A nanobody against a carboxypeptidase regulatory-like domain from Nostoc

One leucine stood out on this target. It sat in a loop between two strands, and in the starting model both the nanobody's framework and its binding loops gathered around it. The target was a carboxypeptidase regulatory-like domain-containing protein from Nostoc, possibly just one domain of it.

The target sequence: MIPLIRSYTRSGVITDTQGQAIAGARVEAIQLDRGTRRFSVTNGAGVYYLEGLPQGKYALKINGKSAGSMKLEESSEAFQELNLQQPSIP

The starting nanobody: QVQLVESGGGLVQAGGSLRLSCAASGSVSGLDFEGWYRQAPGKERELVAAIDVSDGATYYADSVKGRFTISRDNAKNTVYLQMNSLKPEDTAVYYCAAIELARRARYWGQGTQVTVSS

The two are predicted to dock like this:
């Protein structure tokens, strides 16, 4: 089967627990369905940019720590802002 | 390298429950995620639930959220899927899988049949 080819973009600001933008943070989206992994390193303003994401369920990580999930499906916006907060230190 | 063995499948009436188990062995220290996938006849294999080995974070398909629970016994390297409120649409072969990101590897079990009769 050849599925409908869609490519999704997610971008936003990564903040610490105090709301400050984090430059140089590694943001990963790990597709749990097919194993696609994309990453972005935040710029000086704390902005990441993940392009070329196929449909699927994603685990999100910031600097290697679980930071939530997202689902990209046919009805999802092709581009959407997604701000994320670095997980608390245990 | 990593061997995965599922158990617990079977035939159950709609509304019933089953618990699947997946024992992992071999070089398991590098695994990042473990989970369950399913494939119904004529359909592609799809994610059901996954768990992050390092911190226990869980991920579910929308179609099973609230009905299925994934958990892991770290001492036994065993992952469980508790399936409650089963529907005929849940009928599929269920596969245990593990993901090792550093090696870009996914490992699959042999699959176990789950059949939900109406």
């Amino acid at each position: 089967m050849i599925p409908l080819i869609r490519s999704y973009t997610r971008s936003g600001v990564i903040t610490d627990t105090q709301g400050q933008a984090i430059a140089g943070a590694r943001v990963e989206a790990i597709q749990l369905d097919r194993g696609t992994r994309r990453f972005s390193v935040t710029n000086g303003a704390g902005v990441y940019y993940l392009e070329g994401l196929p449909q699927g369920k994603y685990a999100l990580k910031i600097n290697g720590k679980s930071a939530g999930s997202m689902k990209l499906e046919e009805s999802s916006e092709a581009f959407q802002e997604l701000n994320l907060q670095q997980p608390s230190i245990p | 390298q990593v061997q995965l063995v599922e158990s617990g499948g079977g035939l159950v009436q709609a509304g019933g429950s089953l618990r699947l188990s997946c024992a992992a062995s071999g070089s398991v220290s590098g695994l990042d995620f473990e989970g369950w996938y399913r494939q119904a006849p004529g359909k592609e294999r799809e994610l059901v639930a996954a768990i992050d080995v390092s911190d226990g974070a869980t991920y579910y398909a929308d179609s099973v959220k609230g009905r299925f629970t994934i958990s892991r016994d770290n001492a036994k390297n065993t992952v469980y899927l508790q399936m409650n409120s089963l529907k005929p649409e849940d009928t599929a072969v269920y596969y245990c899988a593990a993901i090792e990101l550093a090696r870009r590897a996914r490992y699959w079990g042999q699959g176990t049949q789950v059949t939900v009769s109406s």

Nothing was measured in a lab; the structures and the effect of every change were computed. Residues are numbered sequentially along each chain, without an antibody numbering scheme.

That leucine was the target's L32, and the nanobody's F33, L47, Y59 and I99 lay against it, while the nanobody's Y37 hydrogen-bonded to its backbone. Every mutation was made in the nanobody, and each round was compared with the working design, the best one up to that point.

We begin with D52Y, in CDR2. The aspartate had formed a salt bridge with the target's K61 and a hydrogen bond with its S66. The mutation was predicted to destabilize the complex severely, and it was dropped. The variant had no reliable binding pose, so we can only infer a reason: a bulky ring may have fitted poorly here, with nothing to offset the lost charge pair.

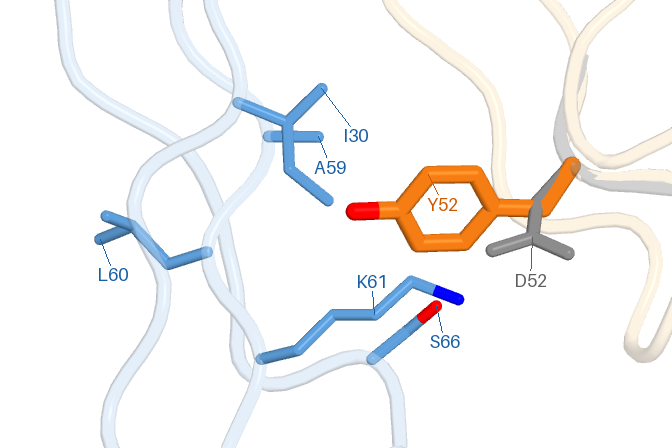
D52Y overlaid on the earlier pose near the target's K61 and S66, with the old side chain gray, the new one orange and target residues blue. Only one of the repeated predictions is pictured each time, with dashes for its possible hydrogen bonds; the text counts only contacts that most of the models share.

Round two tried S54D, further along CDR2, where the serine only grazed the target's K61. Introducing it raised predicted binding, and the variant became the working design. The aspartate made no lasting contact, although the nanobody's R106 gained a hydrogen bond to the backbone of the target's L32. A negative charge near a lysine may have helped in this setting, but the contacts did not establish that.

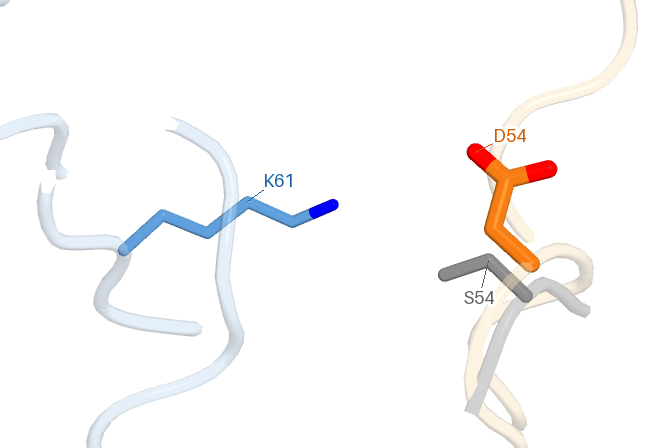
S54D beside the target's K61.

Round three was Y59R. This CDR2 tyrosine had rested against the target's L32, A59 and S69. Predicted binding showed a large loss relative to the working design, and the tyrosine stayed. No convincing pose emerged. A flat ring suits that largely nonpolar patch, and a flexible, positive arginine was probably a poor cover for it, especially on a face rich in lysines.

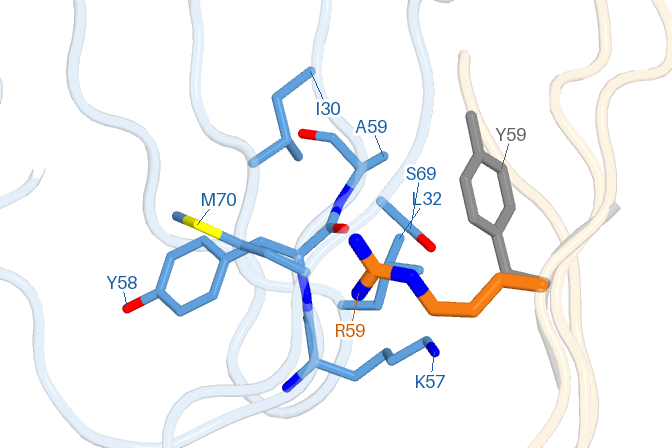
Y59R overlaid on the earlier pose near the target's L32, A59 and S69.

Round four made A57V, at a CDR2 alanine that just brushed the target's S66. The variant's predicted affinity seemed about the same, and it was not adopted. The valine did settle against S66, and the nanobody's I99 and L101 gained contacts with the target's G35 and R37, respectively. Meanwhile the nanobody's D55 lost its hydrogen bond to the backbone of S66, so gains and losses may have cancelled.

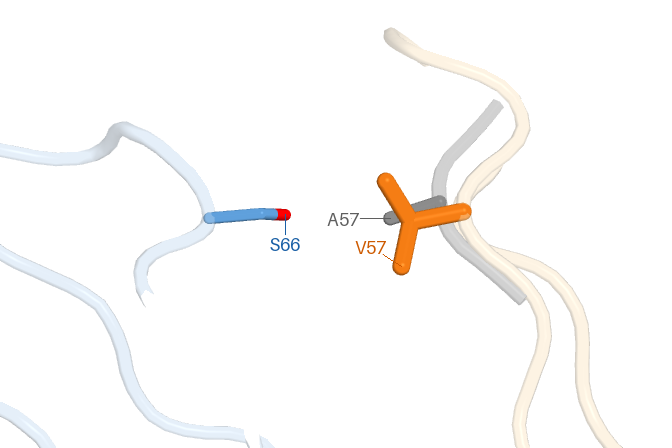
A57V beside the target's S66.

Round five paired V28T with E34M, both in CDR1, where neither original residue had any persistent contact with the target. The computed call was no real difference, and neither was kept. The replacements also stayed clear of the target, which probably explains the indifference. A new hydrogen bond from the nanobody's Y59 to the target's S66 brought no evident benefit.

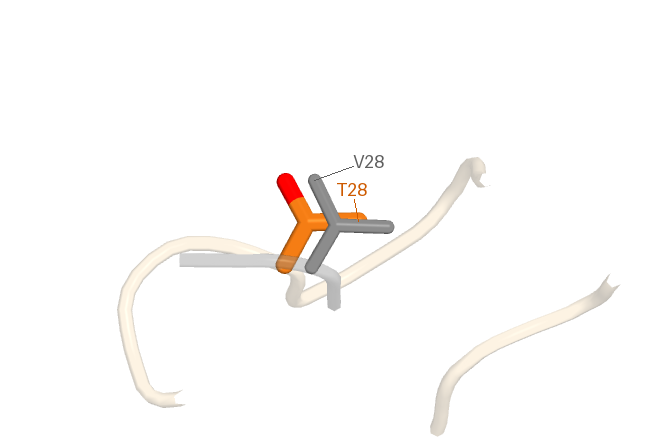
V28T, with no target residue close enough to be drawn.

Round six combined F33Y in CDR1 with E100D in CDR3. The phenylalanine had been lying against the target's I30, L32, A59 and K61, while the glutamate had no regular partner. Together the mutations were predicted to stabilize the complex, and both entered the working design. The tyrosine still covered I30, L32 and A59, and the aspartate remained out of contact. The nanobody's I99 reached the target's G35, and its R106 gave up the bond to the L32 backbone. These small shifts did not clearly explain the gain, and neither mutation could be credited alone.

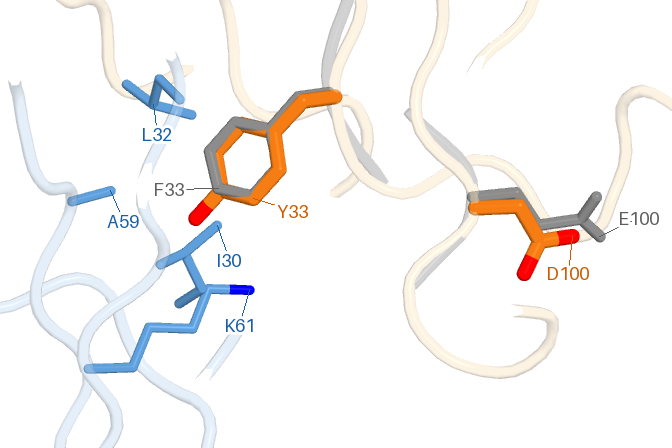
F33Y and E100D, with the target's I30, L32, A59 and K61.

Round seven brought D52M and V53I in CDR2, and R106F in CDR3. The aspartate still held the target's K61 and S66, and the valine had no stable contact. The arginine lay against the target's R34 and hydrogen-bonded to the backbone of its D33. Introducing the trio raised predicted binding, and all were carried forward.

The methionine now leaned on K61, while the nanobody's D54 took over the salt bridge to that lysine. The isoleucine stayed out of contact, and the phenylalanine lay across the target's R34 and G35. The nanobody's Y33 left the target's A59 but gained a hydrogen bond to the backbone of L32, and the nanobody's A50 came to rest on that leucine too. A close approach of like charges, the nanobody's K65 and the target's K57, also disappeared. Replacing an arginine beside another arginine with a neutral ring plausibly eased repulsion, but the gain belonged to the set as a whole.

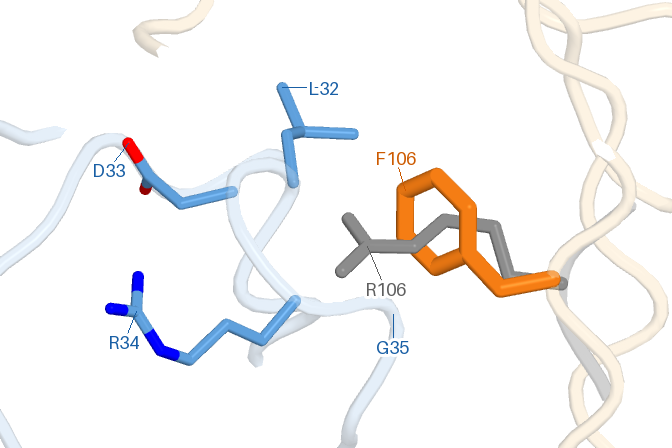
R106F with the target's L32, D33, R34 and G35.

Round eight tested Y33F with D55Q. The tyrosine had covered the target's I30 and L32 and bonded to the L32 backbone. The aspartate, in CDR2, had hydrogen-bonded to both the side chain and the backbone of the target's S66. For predicted binding, the result was a heavy loss, and the pair was rejected. The variant could not be placed on the target with confidence. Phenylalanine had served at position 33 in earlier designs, which cast some suspicion on the glutamine, though either change could have cost hydrogen bonds.

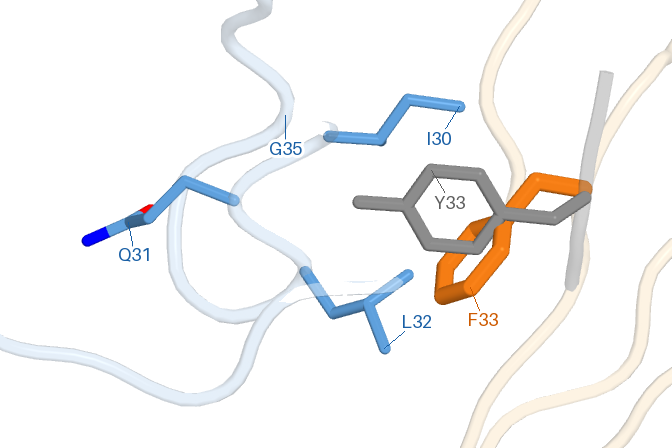
Y33F overlaid on the earlier pose near the target's I30, Q31, L32 and G35.

Round nine combined D54N, A57I and I99E. The aspartate had been paired with the target's K61, the alanine had skimmed its S66, and the CDR3 isoleucine had lightly touched its G35. Predicted affinity appeared far lower, so the working design stood. With no trustworthy pose, the causes could not be separated. The mutations removed a charge pair, added bulk beside S66 and put a charge on a formerly hydrophobic position, and any of these might have mattered.

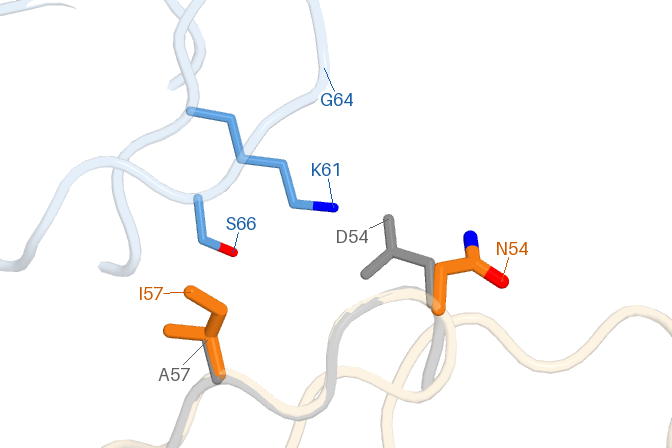
A57I and D54N overlaid on the earlier pose near the target's K61, G64 and S66.

Round ten joined D55T with A57V, changing both the aspartate bonded to the target's S66 and the alanine at that serine's edge. The computed call was much worse, and both were discarded. Again the pose was uncertain. Since A57V alone had been harmless in an earlier design, the threonine was the likelier cause, being uncharged and perhaps too short to reach as the aspartate had.

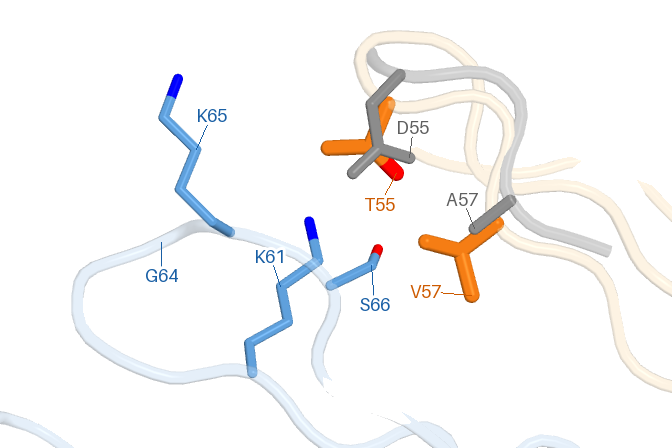
D55T and A57V overlaid on the earlier pose near the target's K61, K65 and S66.

Round eleven made A50Y in CDR2 and L101E in CDR3. The alanine had sat against the target's L32, and the leucine had stretched over its I30, G35 and R37. The pair was predicted to destabilize the complex greatly and was left behind. No dependable pose was found. Tyrosine may have crowded L32, and glutamate, although it could in principle pair with R37, would be a poor partner for I30.

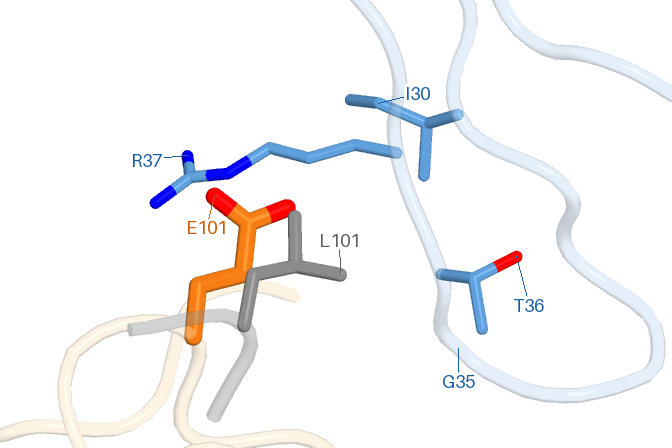
L101E overlaid on the earlier pose near the target's I30, G35, T36 and R37.

Round twelve tried Y33S alone, at the ring that lay on the target's I30 and L32 and bonded to the L32 backbone. Introducing serine sharply lowered predicted binding, so the tyrosine remained. The serine scarcely reached L32 and left I30 altogether. The nanobody's Y37 also stopped resting on the target's D33, and its D62 lost a salt bridge to the target's K71. Both phenylalanine and tyrosine had been accommodated here, so the likely need was a large ring over that hydrophobic pair, which a small hydroxyl-bearing side chain could not replace.

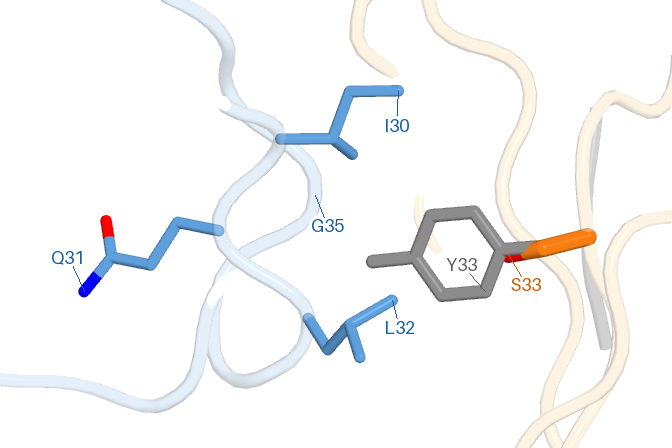
Y33S with the target's I30, Q31, L32 and G35.

Round thirteen was A102E, at a CDR3 alanine in marginal contact with the target's R37. Predicted binding came out roughly level with the working design, and the mutation was not retained. Yet the glutamate did form a salt bridge with R37. At the rim of an interface, such a pair may earn little more than it costs to pull both charges away from water.

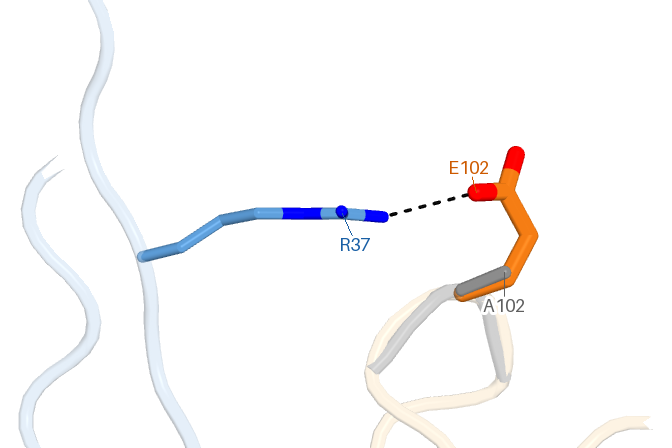
A102E beside the target's R37.

Round fourteen made D55L by itself, replacing the aspartate that hydrogen-bonded to the target's S66. The variant's predicted affinity seemed far lower, and the aspartate stayed. There was no credible pose to inspect, but this time the loss could be traced to a single position. Leucine branches much as aspartate does, yet carries no charge and cannot accept hydrogen bonds, which suggested that the carboxylate was what this spot needed.

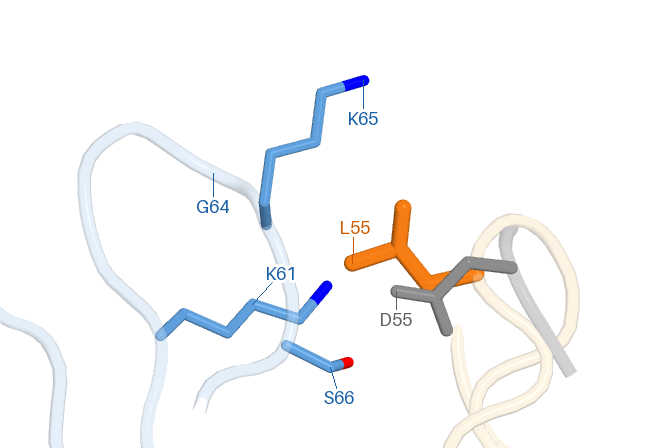
D55L overlaid on the earlier pose near the target's K61, G64, K65 and S66.

Round fifteen tried M52F, where the methionine had been leaning on the target's K61. The computed call was worse, and methionine was kept. The phenylalanine actually touched more of the target, spanning I30, L32, A59 and K61, and the nanobody's D55 gained a salt bridge to K61. But D55 lost its bond to the S66 backbone, the nanobody's Y33 came off I30, and its L101 came off the target's R37. The ring apparently made room at its neighbors' expense, in keeping with the poor showing of tyrosine here in round one.

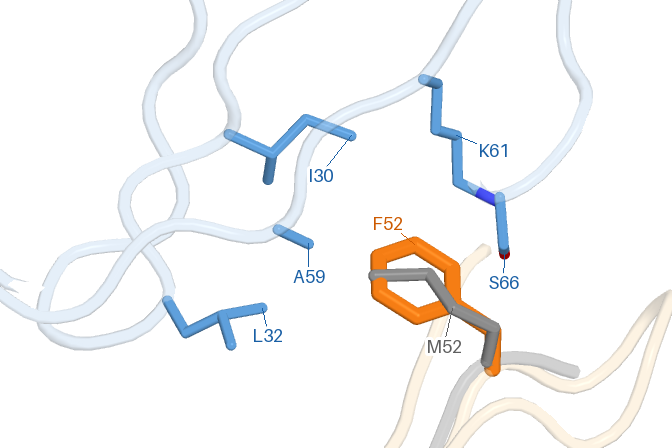
M52F with the target's I30, L32, A59, K61 and S66.

Round sixteen paired D55Y with A57S, at the aspartate that gripped the target's S66 and the alanine that grazed it. The mutations were predicted to destabilize the complex badly, and neither was taken up. The pose was left unresolved. The serine's share was unknown, but the result matched those of the variants carrying glutamine, threonine or leucine at position 55, all of which lacked the carboxylate.

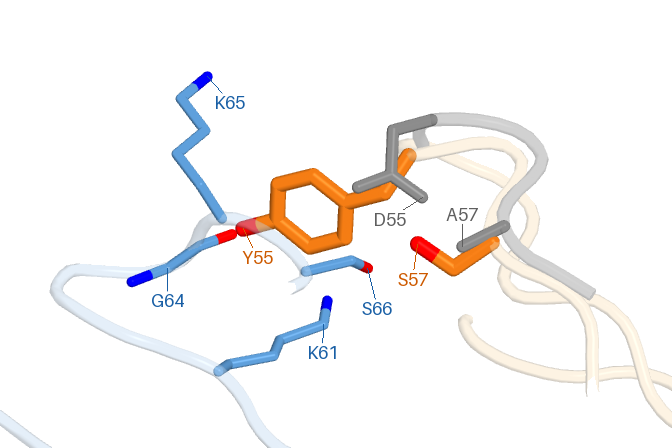
D55Y and A57S overlaid on the earlier pose near the target's K61, K65 and S66.

Round seventeen tested D54S, returning the original serine in place of the aspartate paired with the target's K61. Introducing it left predicted binding essentially intact, and the working design kept its aspartate. The serine only brushed K61, so the salt bridge was evidently dispensable. The advantage seen in round two may have depended on surroundings that had since changed. This also made the loss of that charge an unlikely sole cause of the result in round nine.

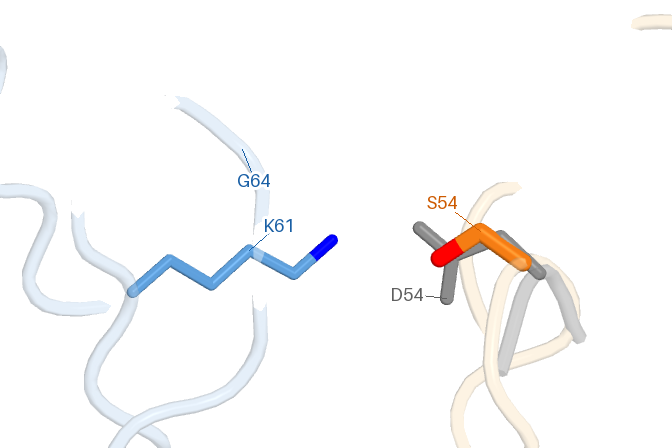
D54S with the target's K61 and G64.

Round eighteen made A50L, at the alanine nestled against the target's L32. Predicted binding suffered a large loss, and the alanine was retained. The variant found no well-defined pose. Leucine is hydrophobic like its would-be partner, so size was the more plausible problem, as it may have been for tyrosine in round eleven. A larger side chain probably took up the space that L32 needed.

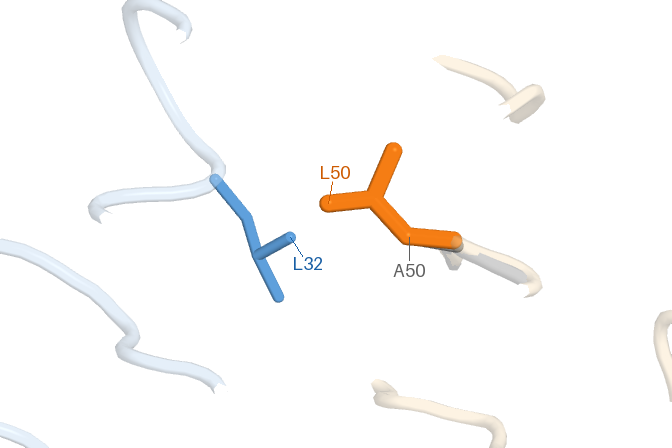
A50L overlaid on the earlier pose beside the target's L32.

The best design overall was therefore the one from round seven, carrying F33Y, D52M, V53I, S54D, E100D and R106F. Its interface was modelled with confidence, and it was predicted to bind far better than the starting nanobody.

Its sequence: QVQLVESGGGLVQAGGSLRLSCAASGSVSGLDYEGWYRQAPGKERELVAAIMIDDGATYYADSVKGRFTISRDNAKNTVYLQMNSLKPEDTAVYYCAAIDLARRAFYWGQGTQVTVSS

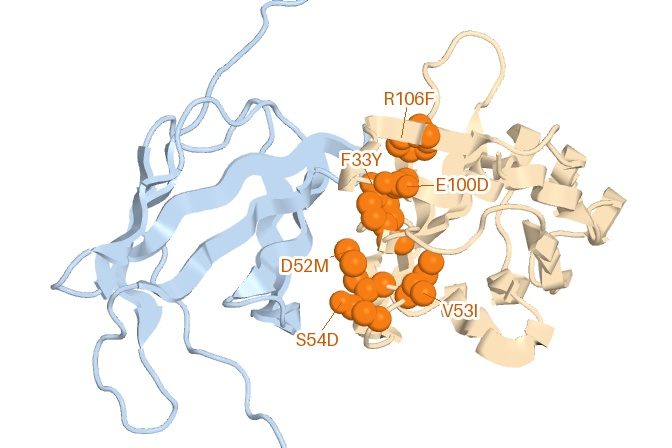
The whole final complex, with the target pale blue, the nanobody pale orange and the side chains that differ from the start as orange spheres.

So what did this target want? Above all, the predictions favored a close-fitting cradle for its L32 and the nearby I30. On the nanobody, that meant an aromatic ring at 33, tyrosine at 59 and a small alanine at 50, supported by the framework's Y37 and L47, which were never varied. They also favored aspartate at 55, hydrogen-bonded to the target's S66, and a flexible methionine over a ring at 52, beside the target's K61. The best design placed L101 and F106 along the target's stretch from R34 to R37, though neither was tested alone.

The predictions argued against bulk at 50, aromatic rings at 52, a small residue at 33, arginine at 59 and every replacement tried at 55. In the best design's setting, salt bridges from positions 54 and 102 made little difference. What the predictions favored was a snug fit around the leucine with the serine held by an aspartate, and extra contacts were no guarantee of anything more.